# Designing an antibody Fv against an Ekhidna toxin

The target was a toxin from Ekhidna: MGLNEGYILSEPAENDLDDIFFYSLQYGDKPAVDYQEKLISTFKRLGKYPNSGITRDDIRKGLRQTISEKHAIFYRIRDGYVFILRILHHSRDVERYF

The starting Fv, numbered sequentially along each chain: VH: QVQLQESGPGLVKPSETLSLTCTVSGGSRYAQISKRGWIRQPPGKGLEWIGSISFIGFTVYNPSLKSRVTISVDTSKNQFSLKMNSMTAADTAVYYCARLSRFNDPSDPTQSIRVFQYWGQGTLVTVSS VL: QSALTQPPSVSGAPGQRVAISCTGSSADEDSTIYFHWYQQLPRTAPKLLIYGNSDRPSGVPDRFSGSQSGTSASLVITGLQPEDEADYFCQSSDTLNGLHVFGTGTKVTVL

Every structure and binding outcome here was computed, and none was measured.

## The CDR loops and the target's charged side chains

In silico, the first design, VH Lys35Asn/Thr59Val/Thr110Tyr with VL Asp30Gln, fell far below the starting Fv in affinity. It removed salt bridges from VH Lys35 to target Glu14 and from VL Asp30 to target Arg78, and enlarged a residue lying against target Arg86 and Tyr97. The lost charges may have mattered, but the complex could not be modelled reliably enough to tell.

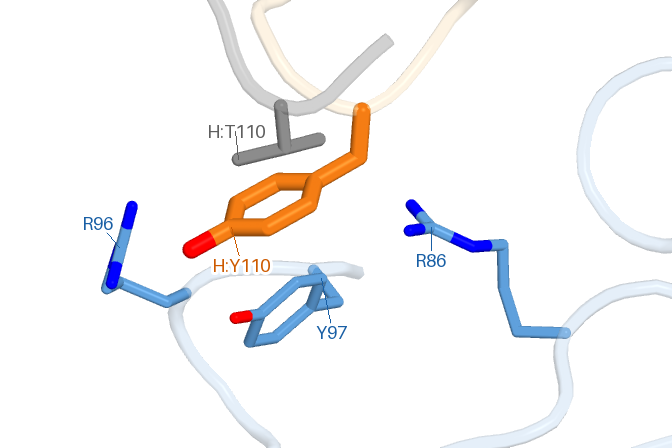
VH Thr110Tyr overlaid on the earlier pose, with the old side chain gray, the new one orange, and target Arg86, Arg96 and Tyr97 blue. Only one of the repeated predictions is pictured each time, with dashes for its possible hydrogen bonds; the discussion ignores those that don't recur across predictions.

VH Tyr30Phe with VL Leu96Phe seemed neutral for predicted binding, so the starting Fv remained the parent, the best design so far. VH Phe30 only grazed target Phe22, where tyrosine had rested, while VL Phe96 reached target Leu85 as well as Phe83.

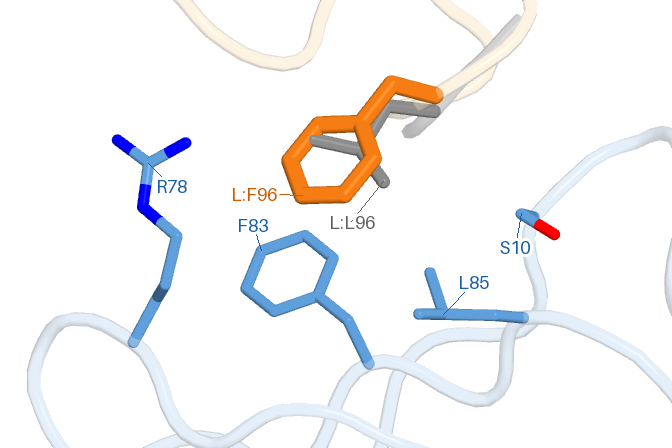
VL Leu96Phe beside target Phe83 and Leu85.

## CDR-H2 and the target's N-terminal region

For VH Phe55Ala/Gly57Glu, the computed verdict was a gain, and this design became the parent. VH Phe55 had leaned on target Phe21, whereas alanine merely brushed target Asp18, and VH position 57 had no stable partner before or after. The contacts did not explain the improvement.

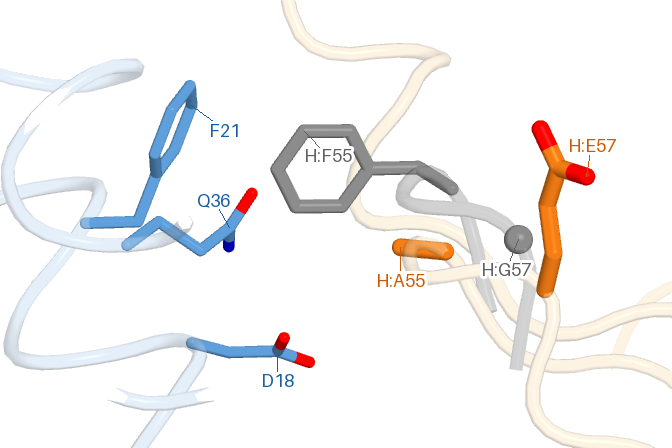
VH Phe55Ala/Gly57Glu with target Asp18, Phe21 and Gln36.

Modelled affinity improved over the parent with VH Gln32Arg/Phe58Tyr, and both swaps were kept. VH Tyr58 still lay along target Tyr7, Ile8 and Leu9, but now also reached target Gly2 and Leu3 and hydrogen-bonded to the target's Leu9 backbone. Tyrosine suits an exposed strand, offering a ring for the side chains and a hydroxyl for the backbone. VH Arg32 made no lasting contact, so tyrosine seemed the likelier contributor, though it was not tested alone.

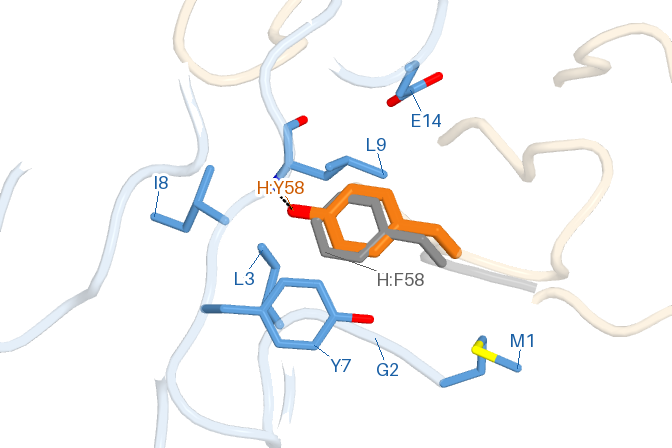
VH Phe58Tyr along target Tyr7, Ile8 and Leu9.

## The acidic helix and the strands facing VL

VH Lys35Tyr with VL Leu96Phe seemed to hurt predicted binding badly. VH Tyr35 traded the salt bridge to target Glu14 for a hydrogen bond to target Asp18, and VH Arg114 switched its own bridge from that aspartate to the glutamate. VL Phe96 spread over target Arg78, Phe83 and Leu85. Since that swap had appeared in a neutral design, suspicion fell on removing a positive charge from this acidic helix's surroundings.

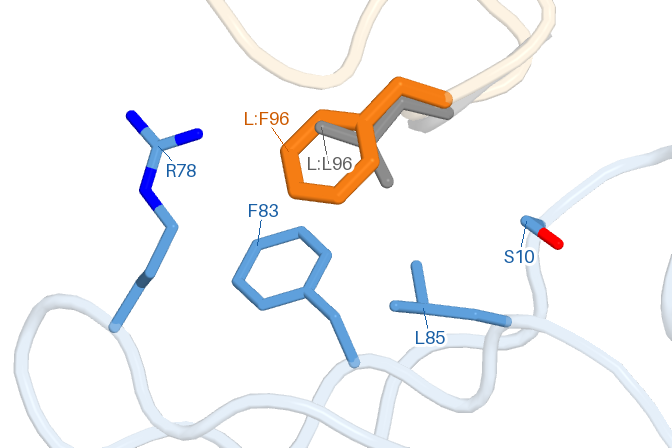
VL Leu96Phe among target Arg78, Phe83 and Leu85.

The computed verdict on VL Asp28Thr/Leu96Phe was neutral, and the parent stayed. Threonine gave up a salt bridge to target Arg78, while phenylalanine again added target Leu85. Either the effects cancelled or both were small, perhaps because VL Asp30 also paired with that arginine.

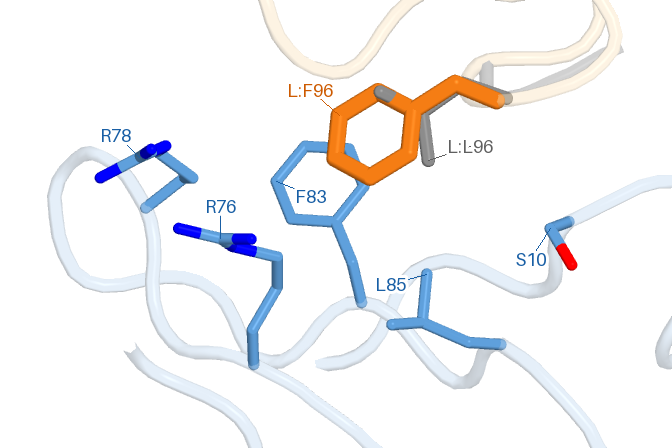
VL Leu96Phe with target Arg76, Arg78, Phe83 and Leu85.

In silico, affinity declined relative to the parent with VH Tyr58Phe and VL Asp30Ser. Without its hydroxyl, VH Phe58 lost the backbone hydrogen bond and held only target Ile8 and Leu9. VL Ser30 gave up salt bridges to target Arg76 and Arg78. Either loss could have caused the decline.

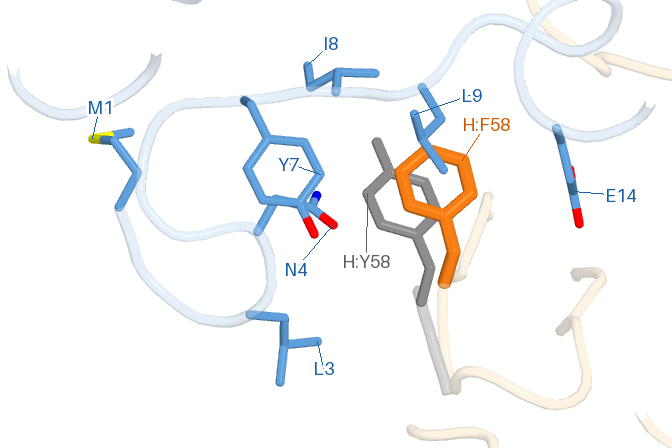
VH Tyr58Phe near target Tyr7, Ile8 and Leu9.

## CDR-L3 and CDR-H1 along the helix

VH Ile33Tyr/Gln111Met with VL Gly98Gln/His100Arg seemed to help predicted binding, and all four swaps entered the parent. Neither VL position had engaged the target consistently before. Now VL Gln98 lay against target Ser10 and Glu11 and hydrogen-bonded to target Glu14 and the Leu9 backbone, while VL Arg100 paired with target Glu11.

VH Tyr33 covered target Phe21 in addition to Phe22, and VH Met111 stayed on target Pro12. New donors and a positive charge facing the glutamates offered a plausible explanation, although no swap was isolated.

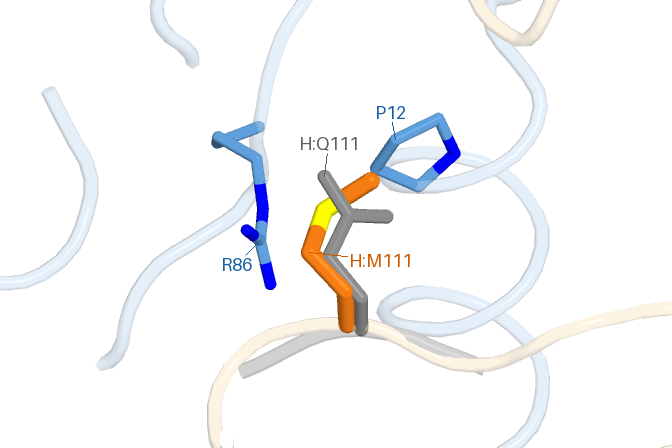
VH Gln111Met with target Pro12 and Arg86.

VH Tyr30Arg/Ser112Lys drew a neutral prediction and was not kept. VH Arg30 retained target Phe22 and added a salt bridge to target Asp19, and VH Lys112 settled against target Asn15, which serine had only skimmed. The new interactions may simply have offset the cost of taking charged groups out of water.

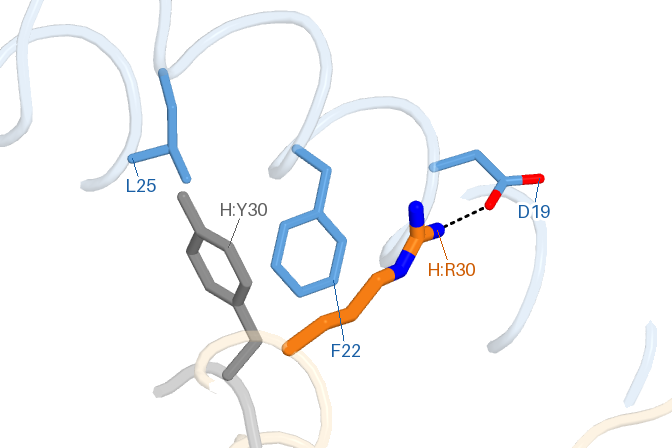
VH Tyr30Arg beside target Asp19, Phe22 and Leu25.

## Around target Leu9, Glu14 and Ile40

Modelled affinity dropped far below the parent's with VH Tyr30Phe/Ile56Asp/Tyr58Met and VL Leu96Pro. VH Ile56 had nestled against target Leu17, Gln36 and Ile40, and aspartate replaced that packing with a negative charge near target Glu14. VH Met58 kept target Tyr7 and Leu9 but lost the backbone hydrogen bond. VH Phe30 and VL Pro96 both added contacts, so the CDR-H2 swaps looked the likelier causes.

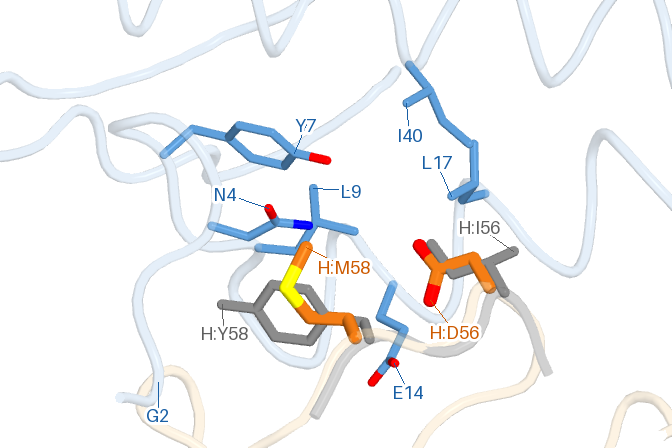
VH Ile56Asp/Tyr58Met with target Tyr7, Leu9, Glu14, Leu17 and Ile40.

VH Ile56Thr with VL Leu96Thr seemed binding-neutral in the prediction, leaving the parent unchanged. VH Thr56 let go of target Leu17 but held Gln36 and Ile40, and VL Thr96 still met target Phe83. Being uncharged and branched like isoleucine may have let threonine fit VH position 56 more easily than aspartate.

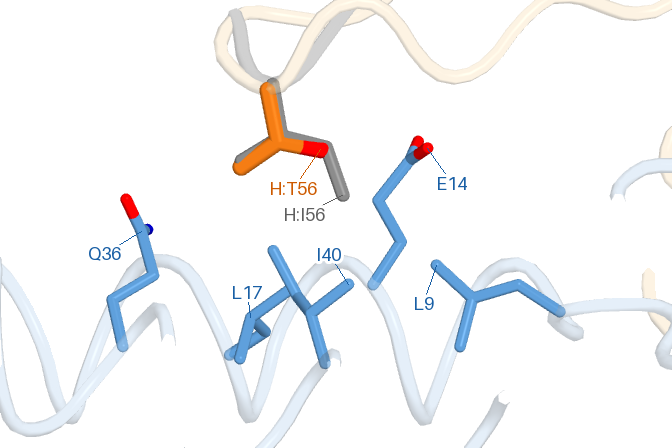
VH Ile56Thr facing target Leu17, Gln36 and Ile40.

For VH Tyr30Met/Tyr58Phe/Val60Lys with VL Gln98Tyr, the computed verdict was a large loss. Both hydrogen bonds to the target's Leu9 backbone disappeared, as did those from VL Gln98 and VH Ser54 to target Glu14. VH Lys60 left target Met1 and Gly2 to pair with that glutamate, and VH Met30 moved from target Phe22 to Leu25. The whole Fv also shifted, making blame hard to assign.

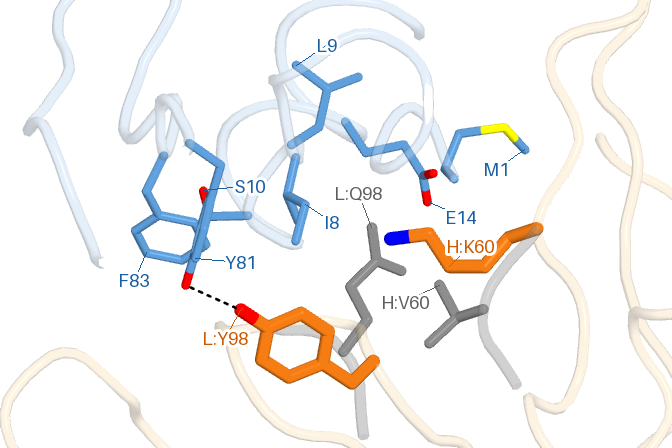
VL Gln98Tyr and VH Val60Lys around target Met1, Ile8, Leu9 and Glu14.

## The helix face and the interface rim

In silico, VH Tyr33Asp with VL Thr95Ser was on par with the parent, which was retained. VL Ser95 preserved the contact with target Pro12 and the main-chain hydrogen bond to target Glu11. VH Asp33 lost target Phe21 and Phe22 altogether, suggesting that this aromatic contact contributed little.

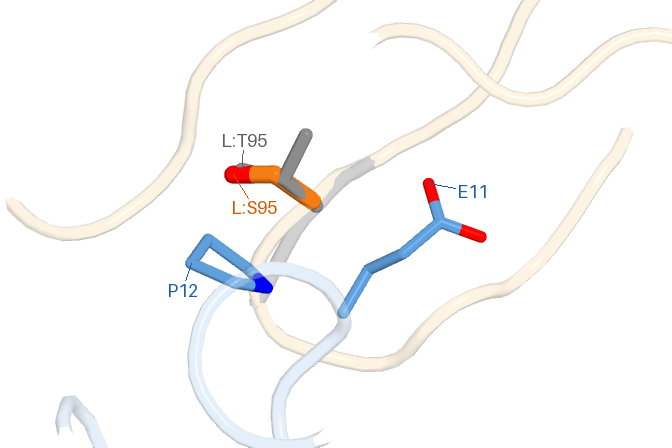
VL Thr95Ser next to target Glu11 and Pro12.

VH Arg102Leu with VL Gln98Asp appeared to damage predicted binding severely. Leucine gave up the salt bridge to target Asp19 and most of the contact with target Asn15. Aspartate exchanged glutamine's hydrogen bonds for a negative charge beside target Glu11 and Glu14. Both swaps made the binder more negative opposite an acidic helix, a likely reason for the loss.

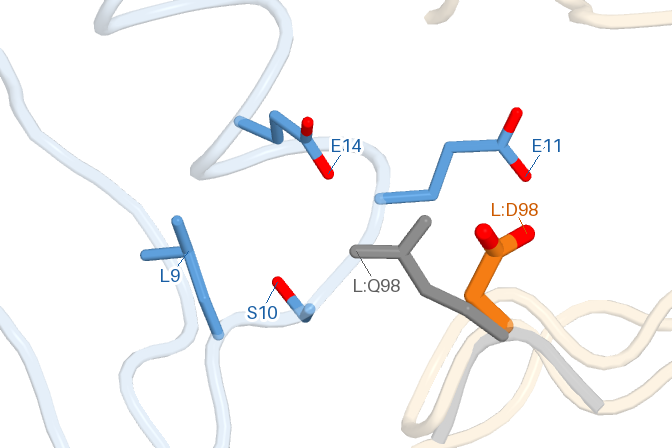
VL Gln98Asp with target Leu9, Ser10, Glu11 and Glu14.

The predicted verdict on VH Ser54Lys/Tyr58Leu was a loss. VH Lys54 replaced a hydrogen bond to target Glu14 with salt bridges to target Glu14 and Asp18, but VH Lys35 lost its bridge to target Glu11, and VH Ile56 came away from target Leu17 and Ile40. VH Leu58 touched only target Leu9, without the hydrogen bond. The added charge apparently could not cover these losses.

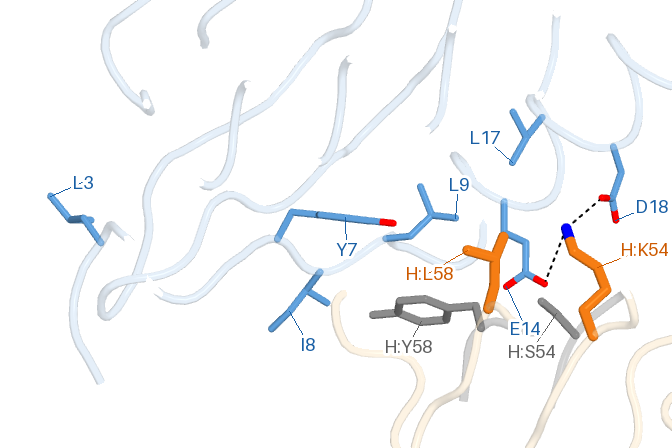
VH Ser54Lys/Tyr58Leu near target Tyr7, Leu9, Glu14 and Asp18.

Modelled affinity matched the parent's with VH Gln117Glu and VL Leu99Asn, and neither was adopted. VH position 117 had no regular partner in either form. VL Asn99 and VH Val60 both lost touch with target Met1, so packing on that terminal residue seemed dispensable.

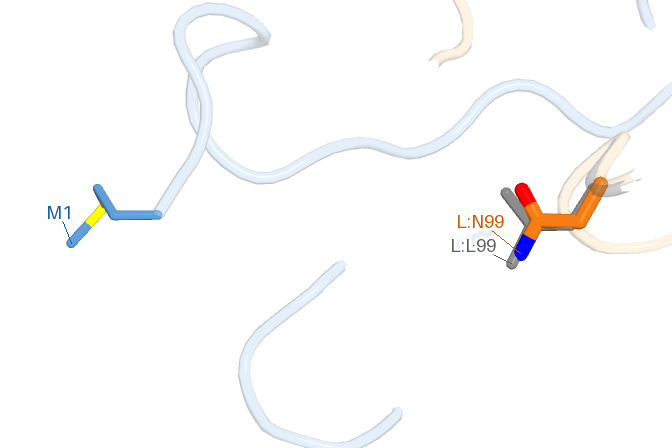
VL Leu99Asn beside target Met1.

## The interface as a whole

The best design carried VH Gln32Arg/Ile33Tyr/Phe55Ala/Gly57Glu/Phe58Tyr/Gln111Met and VL Gly98Gln/His100Arg, and was predicted to bind far better than the start, with a confidently modelled interface.

Its sequence: VH: QVQLQESGPGLVKPSETLSLTCTVSGGSRYARYSKRGWIRQPPGKGLEWIGSISAIEYTVYNPSLKSRVTISVDTSKNQFSLKMNSMTAADTAVYYCARLSRFNDPSDPTMSIRVFQYWGQGTLVTVSS VL: QSALTQPPSVSGAPGQRVAISCTGSSADEDSTIYFHWYQQLPRTAPKLLIYGNSDRPSGVPDRFSGSQSGTSASLVITGLQPEDEADYFCQSSDTLNQLRVFGTGTKVTVL

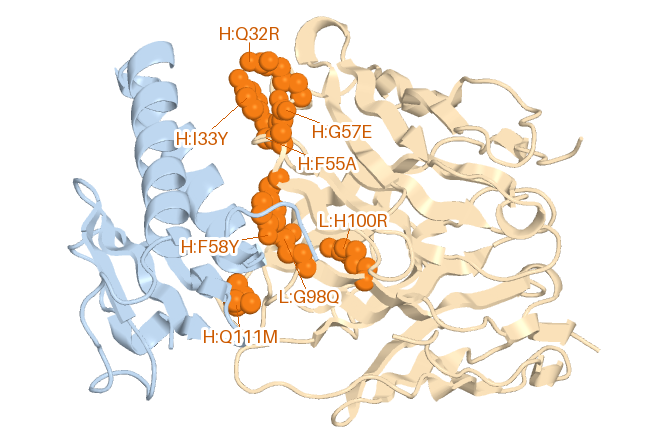
The final complex, with the target pale blue, the binder pale orange, and side chains changed from the start as orange spheres.

The predictions favored positive charges and hydrogen-bond donors facing target Glu11, Glu14, Asp18 and Asp19, supplied by VH Lys35, Ser54, Arg102 and Arg114 and by VL Gln98 and Arg100. They also favored tyrosine at VH 58 to bond with the target's Leu9 backbone, an uncharged branched residue at VH 56, and an acid at VL 30 facing target Arg76 and Arg78. Because swaps came in groups, these assignments remained inferences.

VH positions 30 and 33 and VL positions 95, 96 and 99 tolerated change, and extra salt bridges did not guarantee a predicted gain. The models argued against placing acids near target Glu11 or Glu14, stripping the charge from VH Lys35 or Arg102, and giving up the hydrogen bonds to the target's Leu9 backbone.